The binder covered a surface of a bacterial BolA family transcriptional regulator where a helix met neighbouring strands and loops. The helix presented leucine, histidine and tyrosine side chains with arginines nearby, and the strands and loops added small nonpolar residues and more histidines.

Target sequence: MSASERVAKIRERLTAAFAPAQLLITDDSHHHAGHASAKGGGHYTVTVVSSMFAGKRPLERHRMVYAALQNELRGEIHALTIRATTPDEVATSSLTSITS

Starting minibinder, 75 residues: QNLHISIPQMVSFIEEVLKLVKNPNKYRAVAELLEVIKEETDPEEAFEFFRIVMLHLFIKDEPEIGKEVLKFINQ

Here is the predicted structure of the unmutated complex.
Amino acid sequence: MSASERVAKIRERLTAAFAPAQLLITDDSHHHAGHASAKGGGHYTVTVVSSMFAGKRPLERHRMVYAALQNELRGEIHALTIRATTPDEVATSSLTSITS
Amino acid sequence: QNLHISIPQMVSFIEEVLKLVKNPNKYRAVAELLEVIKEETDPEEAFEFFRIVMLHLFIKDEPEIGKEVLKFINQ
């Protein structure tokens, strides 16, 4: 399965599960391109902004994302980093970023 | 139960794994797991997620670390 097909599947799964206000999917595999075991593809950071995370602790948010991607984790995703936030939390974080 | 692993035990193990991980993407995923586990108070819930993530990250393509994960989980 190609890298673009993997991203499309991840996007489809996360959209269906969370109806996110914002969804970013980053292929991070290139960060270690010089390493002999740098395999290309399969390393993803997903940023999911959804009101469905309101009132949920970080562990539960991570579990929800892992459950939504369970099929992809069995094969296509080798490492997954998760940013699971609510719209309110993004607004606070954006204000912090502006001050730099 | 008699065989549950405590949150401090998981934190200590994750910290040891971080010393061994060379892949920067896997390092970030483990560091993220460490922060998530530190915030937990239910060791069974934390262990279930810890197990899923650690096996996912290491069992297929990091066999030396994967063996340590299996030893820890099965203690």

The binder faced this surface with helices 2 and 3. Each mutant was built on the best design so far, called the template, and compared with it. All structures and binding outcomes here were computed predictions, and none was measured experimentally.

## Mutant 1: P24N, E45D, F49M

The combination of P24N, E45D and F49M came out behind in the prediction. In the template, binder Phe49 on helix 3 lay against target Leu59, His62, Arg63 and Tyr66, binder Glu45 paired with that arginine, and binder Pro24 had no stable partner. The mutant could not be placed reliably, and no single mutation could be blamed.

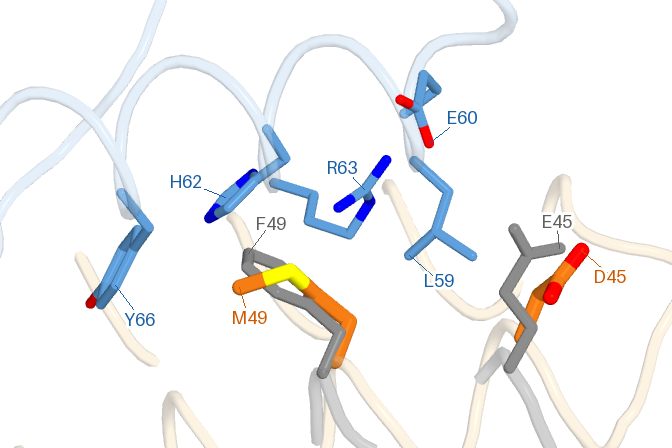
F49M and E45D near target Leu59, Glu60, His62, Arg63 and Tyr66, with old side chains gray, new ones orange and target residues blue. These views use one predicted model apiece and draw its polar contacts as dashes; some don't hold up in repeat predictions, and the text doesn't count them.

## Mutant 2: E32Q

E32Q gave a large predicted loss. Binder Glu32, on helix 2, had hydrogen-bonded to target His62 and the Ile82 backbone while resting against Thr81. Glutamine kept the shape and removed the charge, but no dependable complex emerged to show why that mattered here.

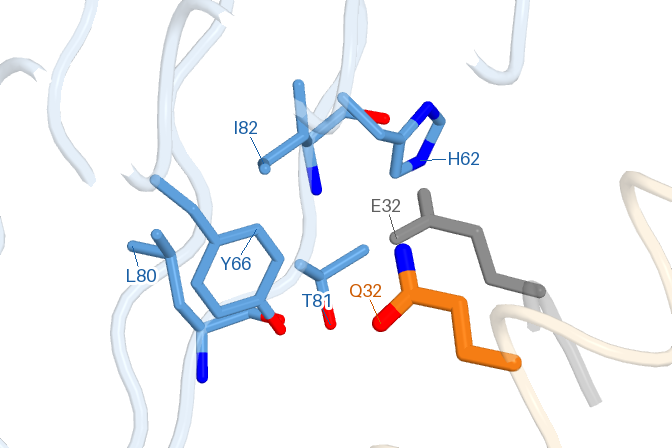
E32Q beside target His62, Thr81 and Ile82.

## Mutant 3: N23Q, I37M, E45M

Together, N23Q, I37M and E45M were far inferior by the score. Binder Asn23 had made no lasting contact, and binder Ile37 had only grazed target Leu59. Methionine at 45 could not keep the salt bridge to target Arg63, a possible cause that the uncertain binding geometry left unconfirmed.

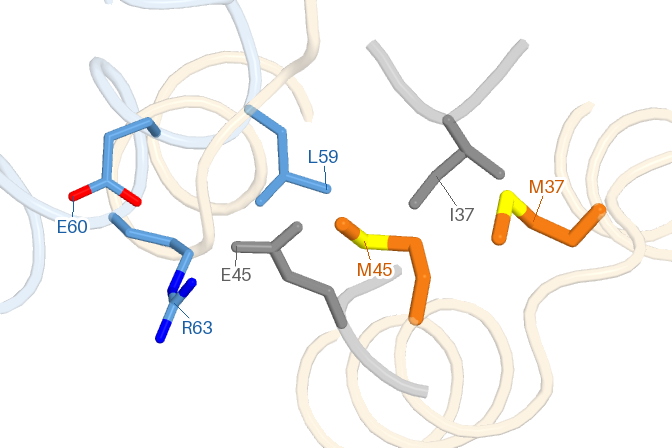
E45M and I37M overlaid on the template's pose, near target Leu59, Glu60 and Arg63.

## Mutant 4: E32T, E40I, H56L

E32T, E40I and H56L were predicted to impair binding severely. Binder His56, on helix 3, had hydrogen-bonded to the target backbone at Leu73 and Ile77, and binder Glu40 had paired with target Arg57. Their nonpolar replacements could do neither, while threonine shortened the reach of position 32. The mutant had no clear placement, and these costs could not be separated.

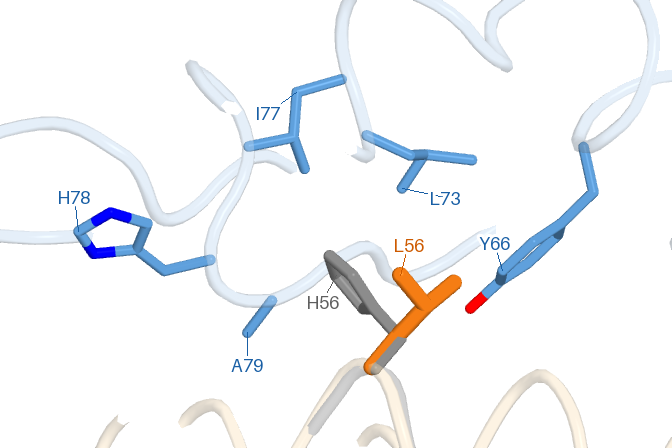
H56L overlaid on the template's pose, near target Leu73, Ile77 and His78.

## Mutant 5: E45H

E45H was computed to be strongly unfavorable. Binder Glu45 had sat near both Glu60 and Arg63 of the target, so histidine removed a repulsion along with a salt bridge. The attraction may have counted for more in this template, although the mutant's contacts were unresolved.

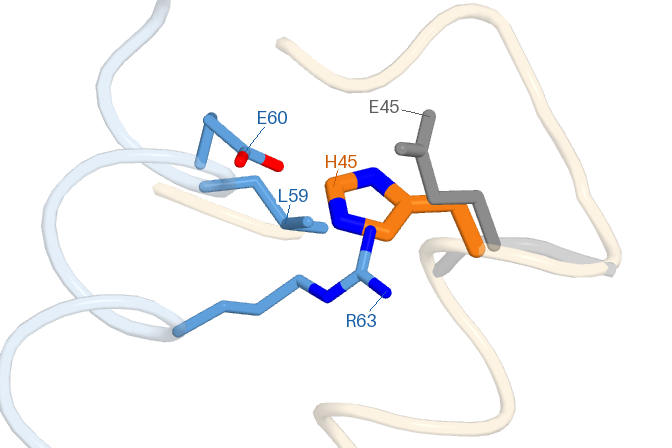
E45H superposed on the template's pose, with target Leu59, Glu60 and Arg63.

## Mutant 6: K26S, E40R, F49E

The mutant carrying K26S, E40R and F49E fell far behind in the prediction. Binder Lys26 had only brushed the target. In the old arrangement, binder Arg40 would have faced the like charge of target Arg57, and binder Glu49 would have put a carboxylate between target Leu59 and Tyr66. Either could have hurt, but no trustworthy pose was available to check.

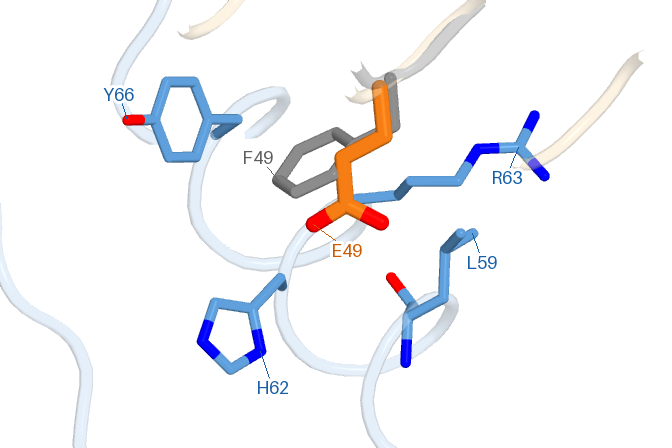
F49E overlaid on the template's pose, among target Leu59, His62, Arg63 and Tyr66.

## Mutant 7: F49L

F49L alone produced a large predicted loss. Leucine kept the position hydrophobic, yet the binder's placement became uncertain. The broad phenylalanine ring probably spanned the patch from target Leu59 to Tyr66 in a way that a smaller, branched side chain could not.

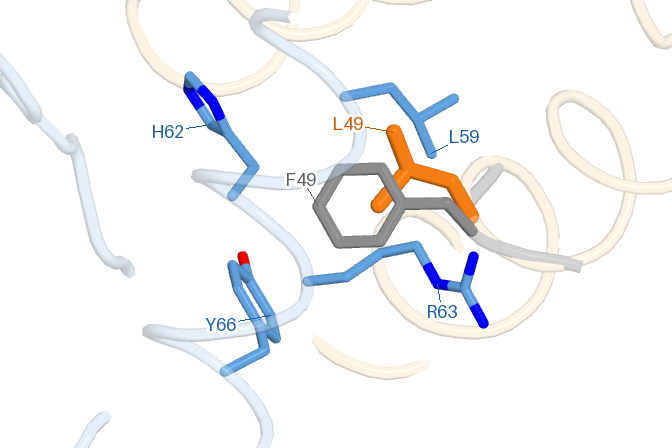
F49L superposed on the template's pose, with target Leu59, His62, Arg63 and Tyr66.

## Mutant 8: V53F

V53F was inferior by the score. Binder Val53, one turn beyond Phe49, had rested against target Tyr66. A ring may have crowded that space, though the modelled complex was too uncertain to show a clash.

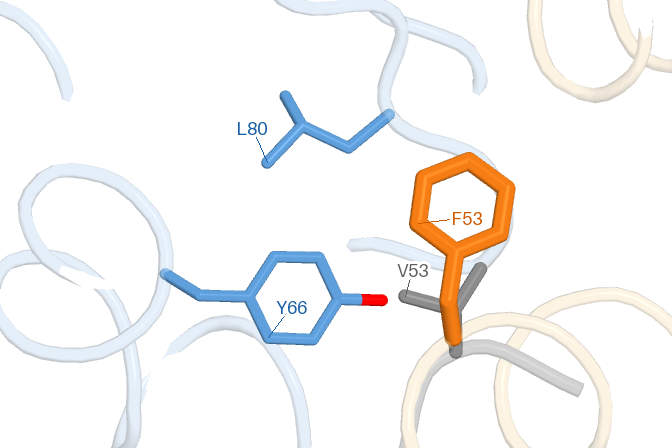
V53F near target Tyr66 and Leu80.

## Mutant 9: E39M

E39M was predicted to impair binding greatly. Binder Glu39, at the end of helix 2, had hydrogen-bonded to target Arg57 through its own backbone, which methionine could also supply. With no reliable new pose, the contacts did not explain the result.

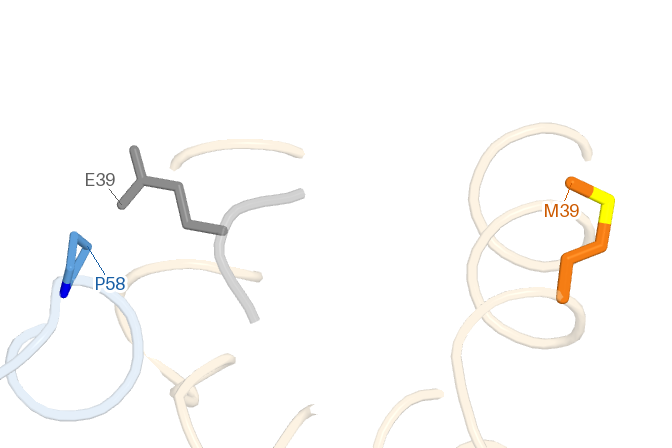
E39M overlaid on the template's pose, beside target Pro58.

## Mutant 10: E39Q

E39Q came out ahead in the prediction. Binder Gln39 only skimmed target Pro58, the backbone bond to target Arg57 was gone, and binder Lys60 lost its bond to the backbone of target Arg74. These changes did not account for the gain, though the contrast with methionine suggested that a neutral but polar residue suited the position. E39Q entered the template.

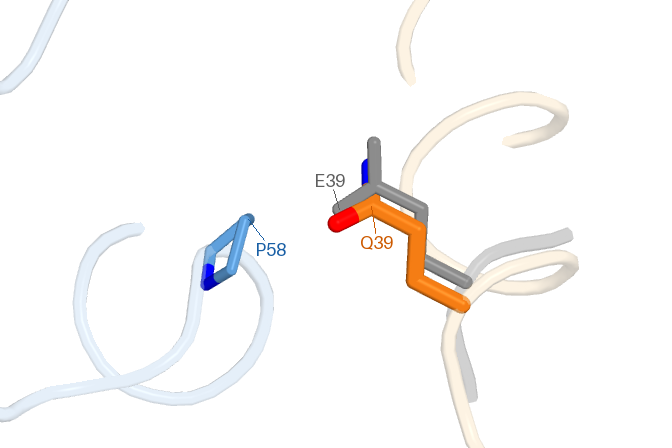
E39Q beside target Pro58.

## Mutant 11: L57A

L57A was computed to be highly unfavorable. Binder Leu57, on helix 3, had covered target Ala79, whereas alanine made only glancing contact with target His78. The longer side chain was probably needed to reach the small nonpolar residue on the strand.

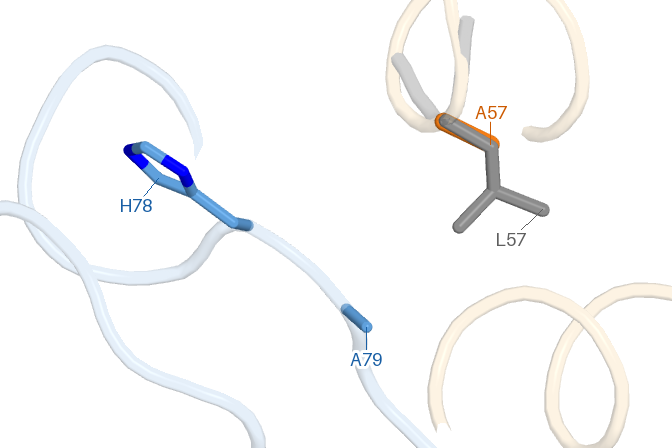
L57A near target His78 and Ala79.

## Mutant 12: V36S

V36S was far inferior by the score. Binder Val36, on helix 2, had nestled against target Pro58, Leu59 and His62. The mutant found no convincing position, plausibly because a small hydroxyl side chain was a poor match for this largely nonpolar patch.

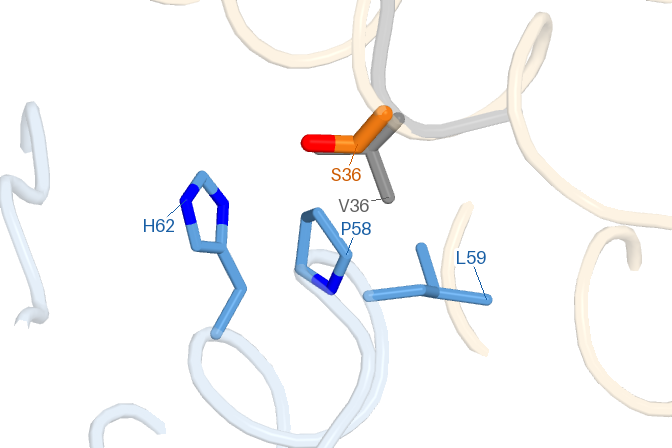
V36S against target Pro58, Leu59 and His62.

## Mutant 13: E32Q

E32Q, this time on the Gln39 template, gave a predicted gain. Like glutamate, glutamine hydrogen-bonded to target His62 and the Ile82 backbone. Elsewhere, binder Lys26 settled against target His43, while binder Glu45 lost its contacts with target Leu59 and Arg63.

A neutral amide may be cheaper to bury than a carboxylate, but that alone could not explain the large loss in mutant 2. The templates differed only by E39Q, so the effect appeared to depend on background. E32Q was carried forward.

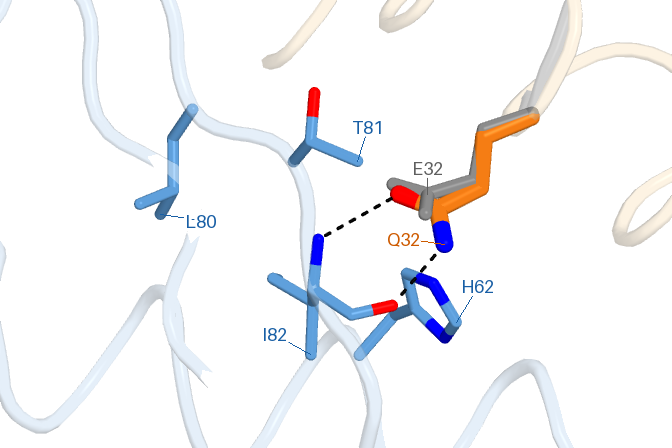
E32Q with target His62, Leu80, Thr81 and Ile82.

## Mutant 14: N25H, V30A, E68K

N25H, V30A and E68K were together predicted to improve binding. Binder Asn25, on helix 2, had touched target His43 and hydrogen-bonded to the Asp28 backbone, whereas histidine lay against both residues. Binder positions 30 and 68 had no persistent target contact before or after.

Binder Lys26 traded its contact with target His43 for a bond to the His78 backbone, while binder His56 and Asp61 lost bonds to that same His78. Binder Arg28 and Glu45 gained packing with target Thr81 and Leu59, respectively. The new ring may have helped, but its share was not isolated. All three mutations joined the template.

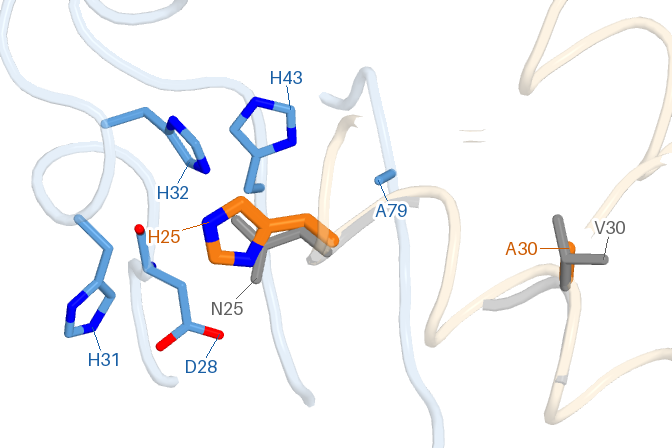
N25H and V30A, with target Asp28, His31, His32, His43 and Ala79.

## Mutant 15: V53I

V53I came out behind in the prediction. Isoleucine still touched target Tyr66, but neighbouring binder Ile52 no longer did. Binder Gln32 and Asp61 regained hydrogen bonds to target His62 and His78, respectively. Taken with V53F, the result suggested little room for anything larger than valine.

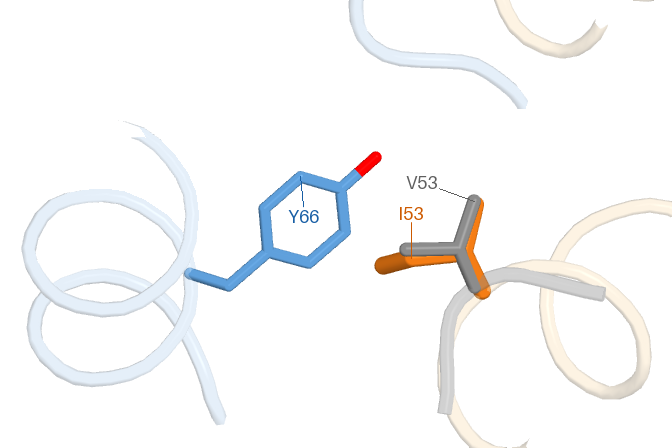
V53I against target Tyr66.

## Mutant 16: H25Y, H56N, L57F

H25Y, H56N and L57F brought a large predicted loss. The binder adopted a different pose, with its Tyr25 against target His43, His78 and Ala79. Binder positions 56 and 57, which had covered the latter two, no longer held any stable contact. Losing that hold by helix 3 probably contributed, although the mutations were not tested separately.

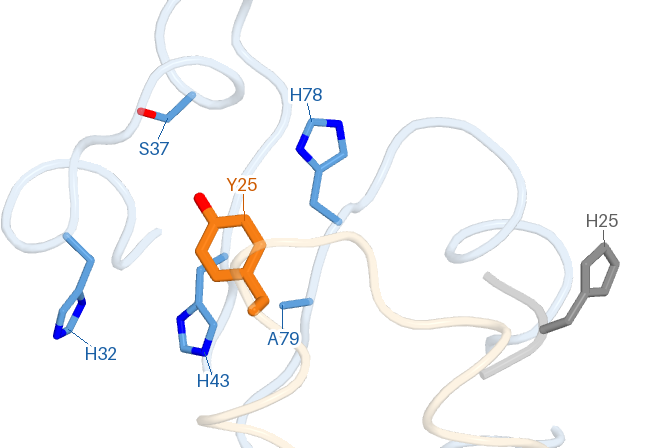
H25Y with the old binder overlaid on the new pose, near target His43, His78 and Ala79.

## Final design

Mutant 14 was the best overall and far superior to the start by the score. It carried N25H, V30A, E32Q, E39Q and E68K, and its interface was predicted with confidence.

Final sequence: QNLHISIPQMVSFIEEVLKLVKNPHKYRAAAQLLEVIKQETDPEEAFEFFRIVMLHLFIKDEPEIGKKVLKFINQ

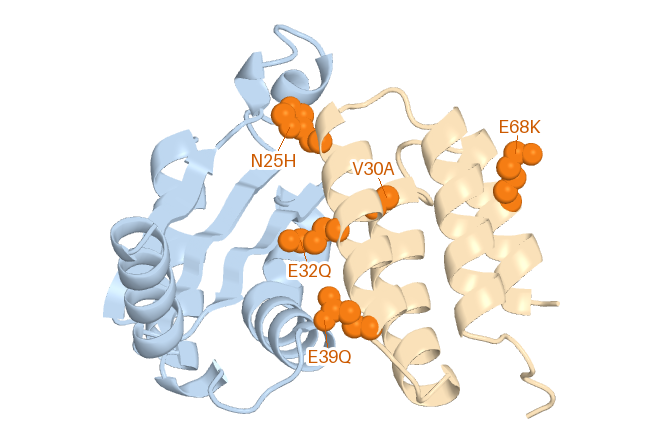
The final complex, with the target pale blue, the binder pale orange and side chains that differ from the start as orange spheres.

## What the predictions favored

The predictions favored closely fitted hydrophobic side chains on the binder: Val36 and aromatic Phe49 against the target helix around Leu59 and His62, compact Val53 against target Tyr66, and Leu57 reaching target Ala79. Smaller replacements at 36, 49 and 57 were unfavorable, as were larger ones at 53.

Around this core, the best design placed binder Glu40 and Glu45 by the target's arginines, binder Arg28 and His25 by target Asp28, and binder Gln32 and His56 in hydrogen bonds with the target backbone. Support for binder positions 25, 40 and 56 came only from contacts and combined mutations, and position 28 was never varied.

Glutamine was favored at binder position 39, and at 32 only once Gln39 was present. The predictions argued against methionine at 39, against giving up glutamate at 45, and against resizing the hydrophobic core.